Antibody variants against a Lachnospiraceae mRNA interferase

The starting design was an antibody Fv modelled against an mRNA interferase from Lachnospiraceae, with its light chain over a short target helix and its heavy chain alongside. Nothing was measured in a laboratory: all structures and outcomes were computed.

Target sequence: MLVVQRGDIYLADLGEGVGSEQRGERPVLIVQNNKGNIFSPTVTVLPITTKIHKSEGMPTHVIIDDLKVLTEKSAIMAEQITTIDKTKLIRKLGILDKQFMSKVVNPKLLIQLGFYVEDKKEWRKHY

Starting design: VH: QVQLVQSGAEVKKPGASVKVSCKASGYTFTHDAIHWVRQAPGQGLEWMGYIAPKFGGTKYAQNFQDRVTMTRDTSISTAYMELSRLRSDDTAVYYCARVGNWDTFSGGLLYWGQGTTVTVSS VL: DIVMSQSPSSLSASVGDRVTITCKSSESLADPDDGQSFLAWYQQKPGKSPKLLIYYGSKRESGVPDRFSGSGSGTDFTLTISSLQPEDFATYYCQQVNLAFTFGQGTKLEIK

Predicted complex (target, then binder):
């Protein structure tokens, strides 16, 4: 499958940033809805970093340790949400499953966007 | 109110290149990709690729990857499609097209240019 | 790339007839998140640009008459014209809009 879809991890050229945004080539998680992924010239992404020592305790970070897609323990940074030109996506590295997206990633996005997220034990088990 | 107006008909010899223009109006040019679709006489529609105008990023259909170049000039809201090393089977009408309004997420190519006839003859 | 197979290649019908055109894709066109299909239908009259009729498999574009409807899911799709009118004489194309935006080869609808 070659379509960009929500939950895909891509290597991307983040190039120019704005303010403290991430720069350069790095893995990103696609969080845009799939209609946008097809029809928009841009995609909304979360950058991924291996600098996880800065990430521990961050309410907007998702630690990913068990991916065949990434060779190192990494953090998805929901607070670094950004929109890039779709053609900045270089190659697909893998995809996160829908349960991980809904149970783990989506709550972190909601926290970043200022929505209330219930603090349930089941959410913590997924971290 | 969205309009896509294309350049006029062209006659070319094999081996030459052709560059077709598509001037957009009635919307913010940098917000939506411009697609190119061709149709040989008596044949079906063939998608060639698109250009995202803000930064000029492109995606090409595999069949055209080696011969097509899509560019734009945002100062005049105009997209271009250039096809090189023309062959007689490149004779076709070439259309530019845009998806529907971004706020409705229309799932298809809603706005079309009038078409540009390119004839390749020896 | 996703291959689109459209049938029939041509068809003759009378005004008032119900007409069905089918389109099959080599891969599922379903959005994995909500199940809507990345498929569009177009009408094209001789010498004219294509006109979008149906998007997301079943949604009718604004201004398209109610007699046009799209159905199907996954890999199998149909365009139905419930009561054929004289102005419906045209060629019809399906298009997958998931990857490489591939068109079906077209169905030429001839009246009488």
């Amino acid at each position: 499958m070659l379509v960009v879809q929500r939950g895909d991890i891509y290597l991307a050229d983040l190039g120019e940033g704005v303010g403290s945004e991430q720069r350069g080539e790095r893995p990103v998680l696609i969080v845009q809805n799939n209609k946008g992924n097809i029809f928009s010239p841009t995609v909304t992404v979360l950058p991924i970093t291996t600098k996880i020592h800065k990430s521990e305790g961050m309410p907007t970070h998702v630690i990913i340790d068990d991916l065949k897609v990434l060779t190192e323990k990494s953090a998805i940074m929901a607070e670094q949400i950004t929109t890039i030109d779709k053609t900045k996506l270089i190659r697909k590295l893998g995809i996160l499953d829908k349960q991980f997206m809904s149970k783990v990633v989506n709550p972190k996005l909601l926290i970043q966007l200022g929505f209330y997220v219930e603090d349930k034990k089941e959410w913590r088990k997924h971290y | 109110q969205v309009q896509l107006v294309q350049s006029g008909a062209e006659v070319k010899k094999p081996g030459a290149s052709v560059k077709v223009s598509c001037k957009a109006s009635g919307y913010t040019f940098t917000h939506d990709a411009i697609h190119w679709v061709r149709q040989a006489p008596g044949q079906g529609l063939e998608w060639m690729g698109y250009i995202a105008p803000k930064f000029g990023g492109t995606k090409y259909a595999q069949n055209f990857q080696d011969r097509v170049t899509m560019t734009r000039d945002t100062s005049i809201s105009t997209a271009y499609m250039e096809l090189s090393r023309l062959r007689s089977d490149d004779t076709a009408v070439y259309y530019c097209a845009r998806v529907g309004n971004w706020d409705t997420f229309s799932g298809g190519l809603l706005y079309w240019g009038q078409g540009t006839t390119v004839t390749v003859s020896s | 790339d996703i291959v689109m197979s459209q049938s029939p290649s041509s068809l003759s019908a009378s005004v008032g007839d119900r007409v069905t055109i089918t389109c099959k894709s080599s891969e599922s066109l379903a959005d994995p998140d909500d199940g809507q299909s990345f498929l569009a239908w177009y009408q094209q009259k001789p010498g004219k640009s294509p006109k979008l009729l149906i998007y997301y498999g079943s949604k009718r574009e604004s201004g398209v008459p109610d007699r046009f409807s799209g159905s199907g899911s996954g890999t199998d799709f149909t365009l139905t014209i419930s009561s054929l009118q004289p102005e419906d004489f045209a060629t019809y194309y399906c298009q997958q809009v998931n990857l490489a935006f591939t068109f079906g080869q077209g169905t030429k609808l001839e009246i009488k």

Residues were numbered sequentially along each chain, without an antibody numbering scheme. In light-chain CDR-L1, Asp31 and Asp34 formed salt bridges with target Lys35, Gln36 hydrogen-bonded to the same lysine, and Asp31 and Asp33 hydrogen-bonded to target Asn34. Light-chain Phe38 lay along this helix, while light-chain Tyr56 and Val97 and heavy-chain Val99 gathered around target Phe39. Heavy-chain Ala52 and Phe55 rested against target Pro41 and Asp85, respectively.

Step 1 concerned heavy-chain glycine 57 to histidine, which was predicted to hurt binding. The glycine, in CDR-H2, had only grazed target Asp85 and Thr87. The histidine variant could not be placed reliably, so no contact explained the loss, and the start remained the running best.

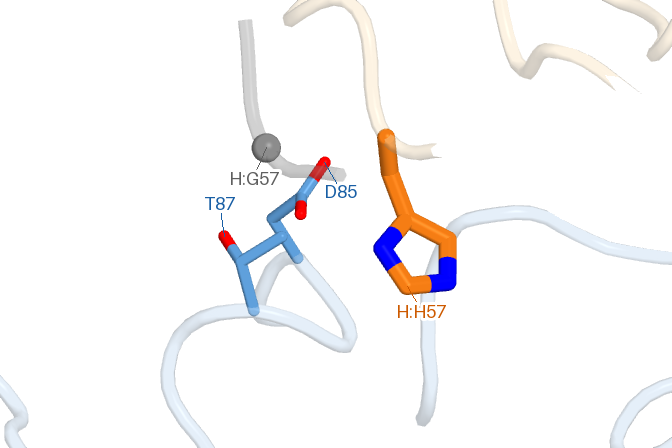
Heavy-chain glycine 57 to histidine is shown with target Asp85 and Thr87, the old residue in gray, the new in orange and the target's in blue. The close-ups each come from a single predicted structure, whose polar contacts are dashed; only those that persist from model to model count as bonds in the text.

Step 2 examined heavy-chain alanine 33 to leucine with light-chain phenylalanine 38 to glutamine, and the result was a predicted loss of binding. The alanine had been at the edge of target Pro41, whereas the phenylalanine had covered target Asn34, Lys35 and Ile38. No dependable binding arrangement emerged. Losing the aromatic surface was a plausible cause, but so was crowding by the leucine.

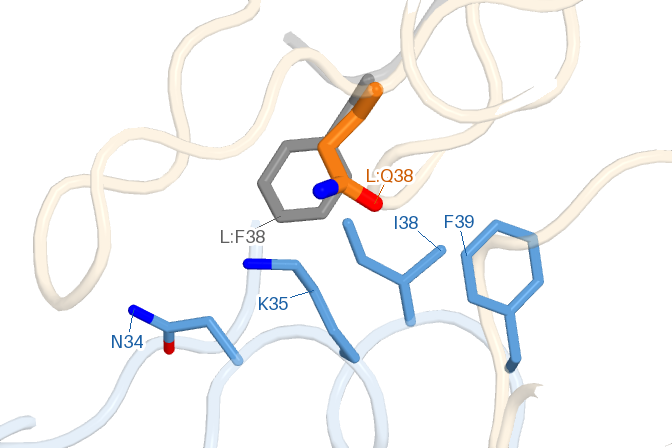
Light-chain phenylalanine 38 to glutamine is laid onto the earlier pose, beside target Asn34, Lys35, Ile38 and Phe39.

With heavy-chain glycine 57 to leucine and light-chain aspartate 31 to serine in step 3, the modelled hold on the target loosened. The aspartate had engaged both target Asn34 and Lys35, and a short, uncharged serine could not reproduce its salt bridge. The variant's position was uncertain, and the leucine's share in the loss could not be separated.

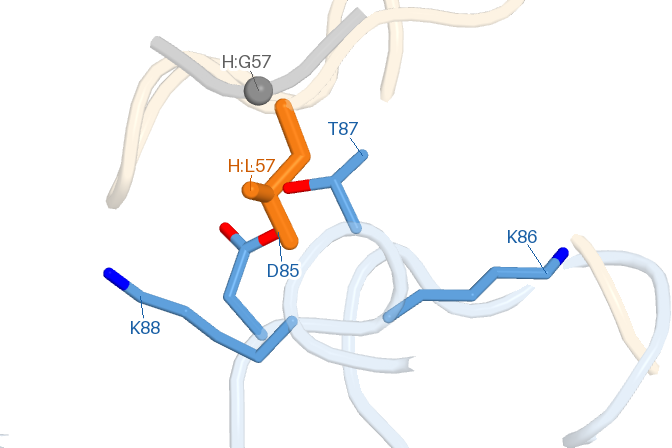
Heavy-chain glycine 57 to leucine is overlaid on the earlier pose, near target Asp85, Lys86, Thr87 and Lys88.

Per the model, step 4, light-chain proline 32 to glutamate with light-chain valine 97 to leucine, probably impaired recognition. The proline's backbone had hydrogen-bonded to target Lys98, and the valine had sat against target Phe39. The new contacts were unresolved. Removing proline may have made CDR-L1 more flexible, or the longer leucine may have fitted poorly against the target's ring.

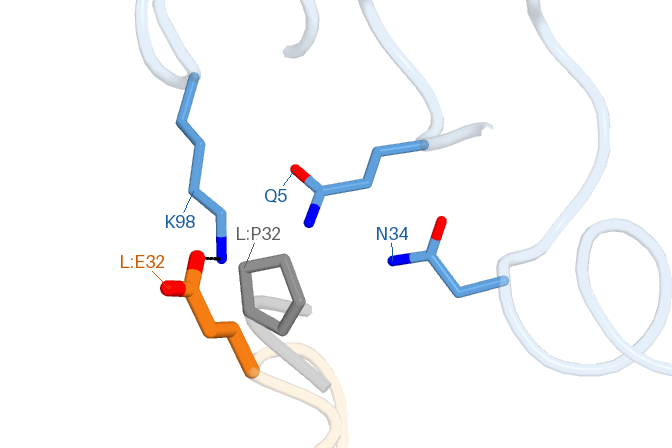
Light-chain proline 32 to glutamate is shown with target Gln5, Asn34 and Lys98.

With light-chain phenylalanine 38 to glutamate in step 5, predicted affinity fell, and the model found no convincing placement. A carboxylate might in principle pair with target Lys35, but it replaced a ring that had lain across that residue, Asn34 and Ile38. This single mutation suggested that nonpolar coverage mattered more here than charge, consistent with step 2.

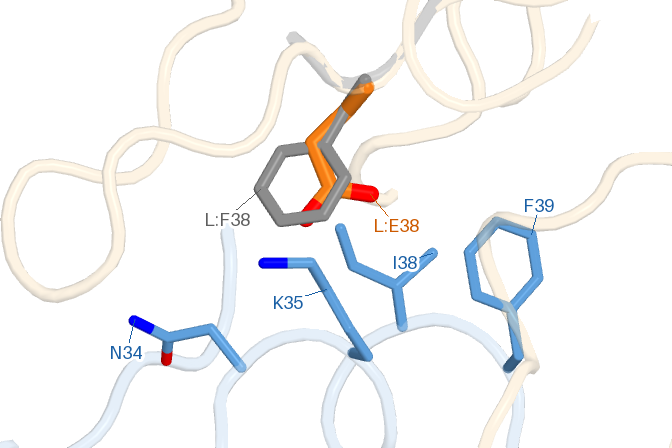
Light-chain phenylalanine 38 to glutamate is laid onto the earlier pose, with target Asn34, Lys35, Ile38 and Phe39.

Step 6 turned to heavy-chain valine 99 to glycine and light-chain leucine 99 to asparagine, a pair predicted to hurt binding. The valine had helped enclose target Phe39, while the leucine had only brushed target Leu2 and Val3. Removing the valine side chain seemed the likelier cause, although the variant gave no trustworthy structure to confirm it. The start was still the running best.

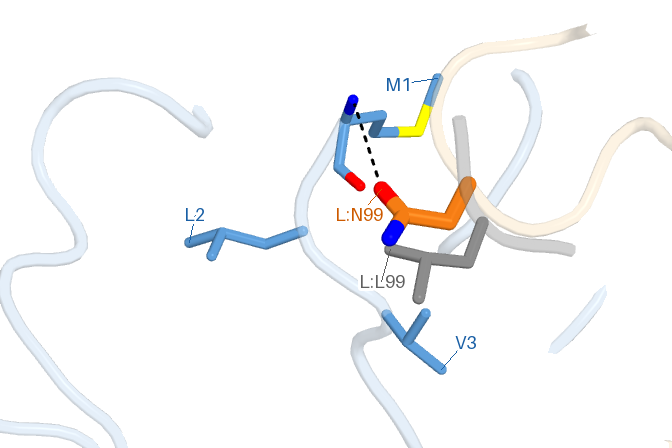
Light-chain leucine 99 to asparagine is shown with target Met1, Leu2 and Val3.

Step 7 examined heavy-chain glycine 57 to isoleucine, and the result was a predicted gain in binding that made it the running best. The antibody shifted, bringing the isoleucine into hydrophobic contact with target Leu2. Heavy-chain His31 met target Thr87, and heavy-chain Asp32 and Ala33 met target Met1. In exchange, heavy-chain Phe55 left target Asp85, light-chain Asp31 sat less closely against target Asn34, and light-chain Pro32 lost its bond to target Lys98. The gain may have reflected this whole rearrangement, since added bulk had not helped in step 1.

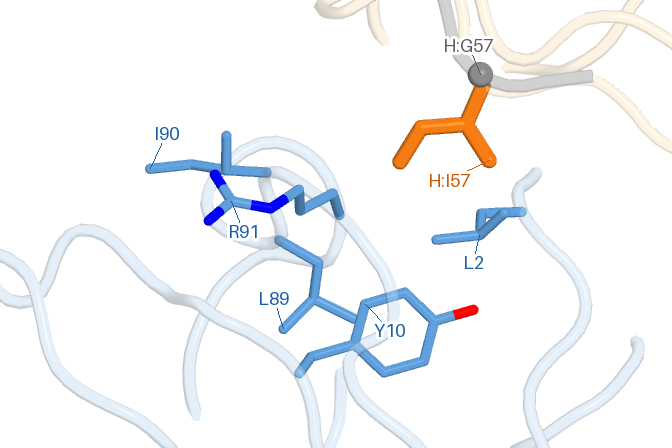
Heavy-chain glycine 57 to isoleucine is shown near target Leu2, Tyr10, Leu89, Ile90 and Arg91, with the old binder laid onto the new pose.

With heavy-chain phenylalanine 55 to serine and light-chain asparagine 98 to leucine in step 8, the modelled hold tightened, and both were carried forward. The phenylalanine had by then settled against target Leu89 and Ile90, whereas the serine made no lasting contact. The asparagine had only skimmed target Val3 and Ile38, but the leucine nestled against nonpolar Met1 and Leu2, a plausible though unisolated source of the gain. The antibody moved again, and heavy-chain residues 31 to 33 gave up their recent contacts. Heavy-chain Ile57 now lay against target Thr87, light-chain Asp31 against target Asn34, and light-chain Pro32 against target Leu2.

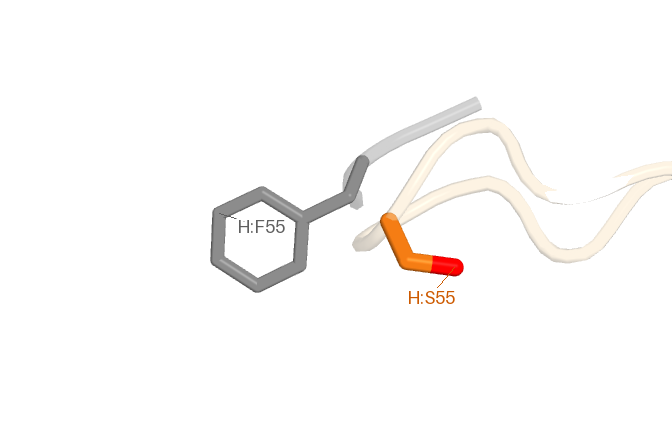
Heavy-chain phenylalanine 55 to serine is shown with the old binder laid onto the new pose and no target residue near enough to draw.

With light-chain glutamate 27 to aspartate in step 9, predicted affinity stayed about where it was. The glutamate had scarcely reached target Met1, so the shorter acid, which made no consistent contact, apparently had little to lose. The running best kept glutamate.

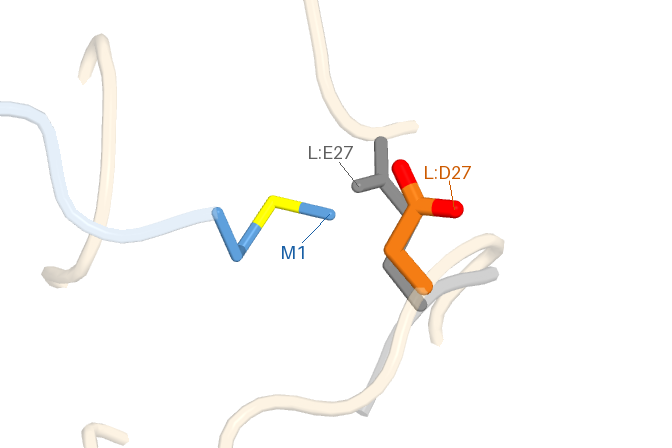
Light-chain glutamate 27 to aspartate is shown with target Met1.

Per the model, step 10, heavy-chain phenylalanine 105 to tyrosine with light-chain glutamate 27 to glutamine, probably impaired recognition, and neither was kept. Unlike the phenylalanine, the tyrosine lay steadily against target Lys35, Gly36 and Phe39, while the glutamine did not keep the faint contact with target Met1. Light-chain Pro32 and Leu98 also came away from the target's N-terminus, a loss that may have outweighed the added helix contact.

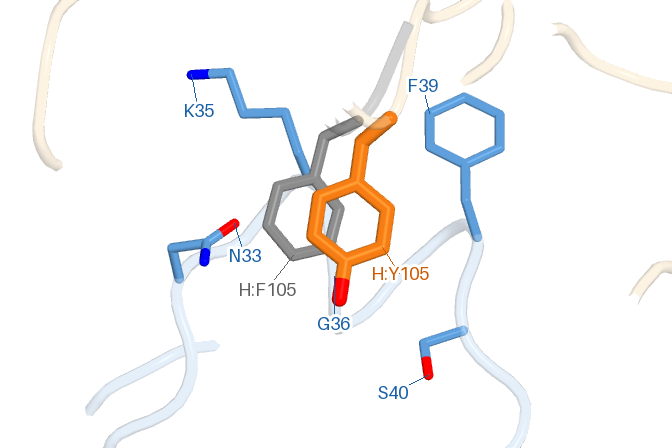
Heavy-chain phenylalanine 105 to tyrosine is shown with target Asn33, Lys35, Gly36, Phe39 and Ser40.

With heavy-chain glycine 107 to isoleucine in step 11, predicted affinity fell sharply, and the glycine was retained. This CDR-H3 residue had been just within reach of target Phe39. The variant could not be positioned with confidence, but a branched side chain may have crowded that ring or disturbed a loop shape that depended on glycine.

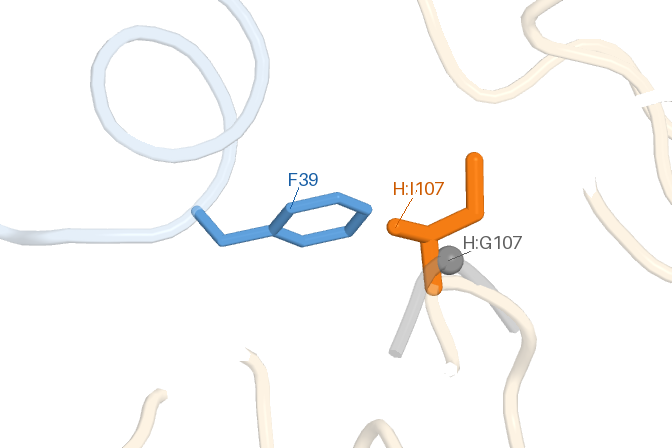
Heavy-chain glycine 107 to isoleucine is shown with target Phe39.

Step 12 concerned heavy-chain tryptophan 102 to glutamate and light-chain aspartate 33 to glutamate, which were predicted to hurt binding severely and were dropped. In the running best, the tryptophan had covered target Gly36 and Ser40, and the aspartate had hydrogen-bonded to target Asn34. No reliable complex emerged. Either losing the broad indole surface or lengthening the hydrogen-bonding side chain could have been responsible.

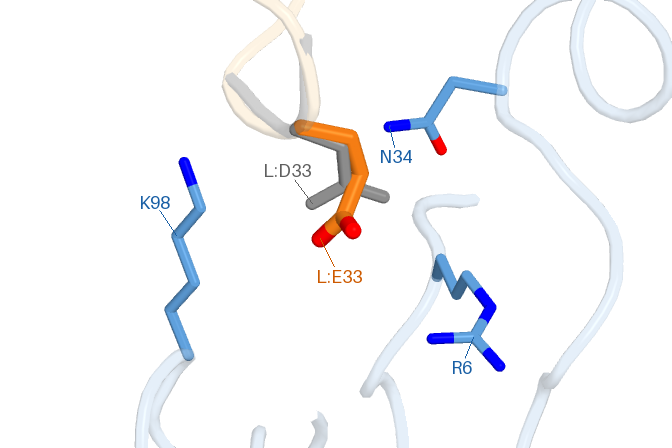
Light-chain aspartate 33 to glutamate is shown with target Arg6, Asn34 and Lys98.

Step 13 examined heavy-chain alanine 52 to tyrosine with light-chain leucine 99 to asparagine, and the result was a predicted gain in binding, so both were kept. The alanine no longer had a stable contact. The tyrosine spanned the gap, lying against target Ser40 and Pro41 and hydrogen-bonding to target Lys86 and the Ile38 backbone. The asparagine, like the leucine, stayed marginal at the target's N-terminus. The contacts pointed to the tyrosine, although it was not tested alone.

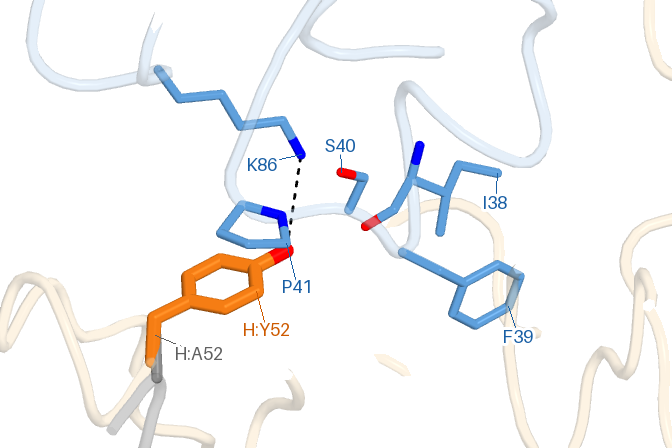
Heavy-chain alanine 52 to tyrosine is shown with target Ile38, Phe39, Ser40, Pro41 and Lys86.

With heavy-chain isoleucine 57 to glycine in step 14, the modelled hold tightened, and the reversion was kept. Contact with target Thr87 disappeared, as did the bond from heavy-chain Tyr52 to the target Ile38 backbone, and these losses did not explain the gain. Set against step 7, the result suggested that the preference at position 57 depended on neighbouring residues and on how the antibody sat.

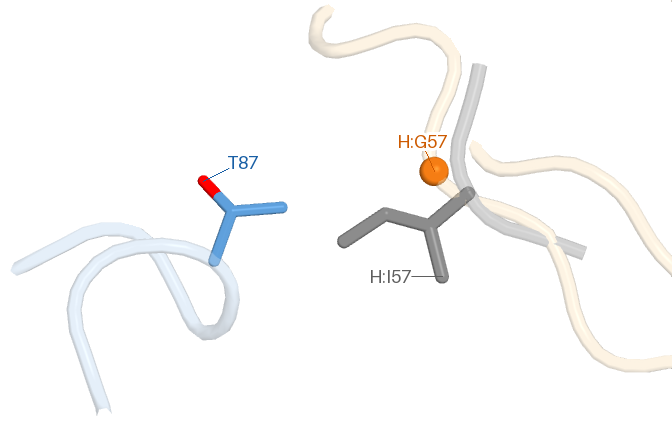
Heavy-chain isoleucine 57 to glycine is shown with target Thr87.

This variant was the overall best and ranked far above the start, with an interface predicted at moderate confidence. It differed from the start by heavy-chain Tyr52 and Ser55 and light-chain Leu98 and Asn99.

Final design: VH: QVQLVQSGAEVKKPGASVKVSCKASGYTFTHDAIHWVRQAPGQGLEWMGYIYPKSGGTKYAQNFQDRVTMTRDTSISTAYMELSRLRSDDTAVYYCARVGNWDTFSGGLLYWGQGTTVTVSS VL: DIVMSQSPSSLSASVGDRVTITCKSSESLADPDDGQSFLAWYQQKPGKSPKLLIYYGSKRESGVPDRFSGSGSGTDFTLTISSLQPEDFATYYCQQVLNAFTFGQGTKLEIK

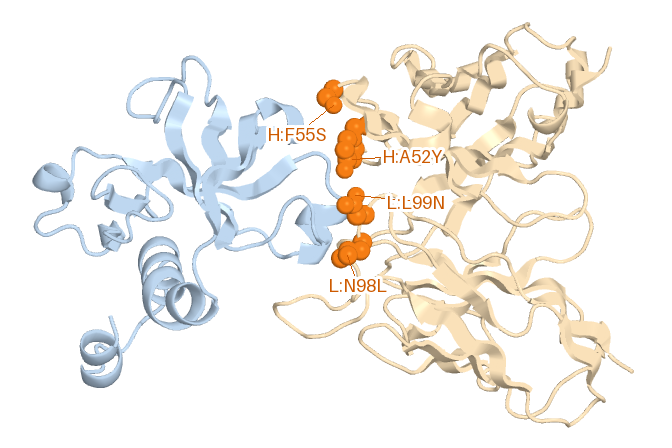
The final complex is shown with the target pale blue, the binder pale orange and the side chains that differ from the start as orange spheres.

Overall, the predictions favored a binder that met both the polar and the nonpolar parts of the target helix. Target Asn34 and Lys35 took acidic and hydrogen-bonding partners, namely light-chain Asp31, Asp33, Asp34 and Gln36, together with an aromatic ring at light-chain position 38. Target Phe39 took a hydrophobic surround of light-chain Tyr56, Val97 and Phe101 and heavy-chain Val99 and Trp102. On one flank, the favored design placed a hydrogen-bonding aromatic at heavy-chain position 52 against target Ser40, Pro41 and Lys86. On the other, nonpolar light-chain Leu98 covered target Met1 and Leu2, while light-chain Glu27 and Asn99 hydrogen-bonded to the Met1 backbone. The predictions disfavored polar replacements for light-chain Phe38 and bulk at heavy-chain Gly107. Paired mutations also argued, less directly, against disturbing light-chain Asp31 and Asp33 or the residues around target Phe39. Heavy-chain position 57 had no fixed preference, though glycine ranked above isoleucine once both flanks were engaged.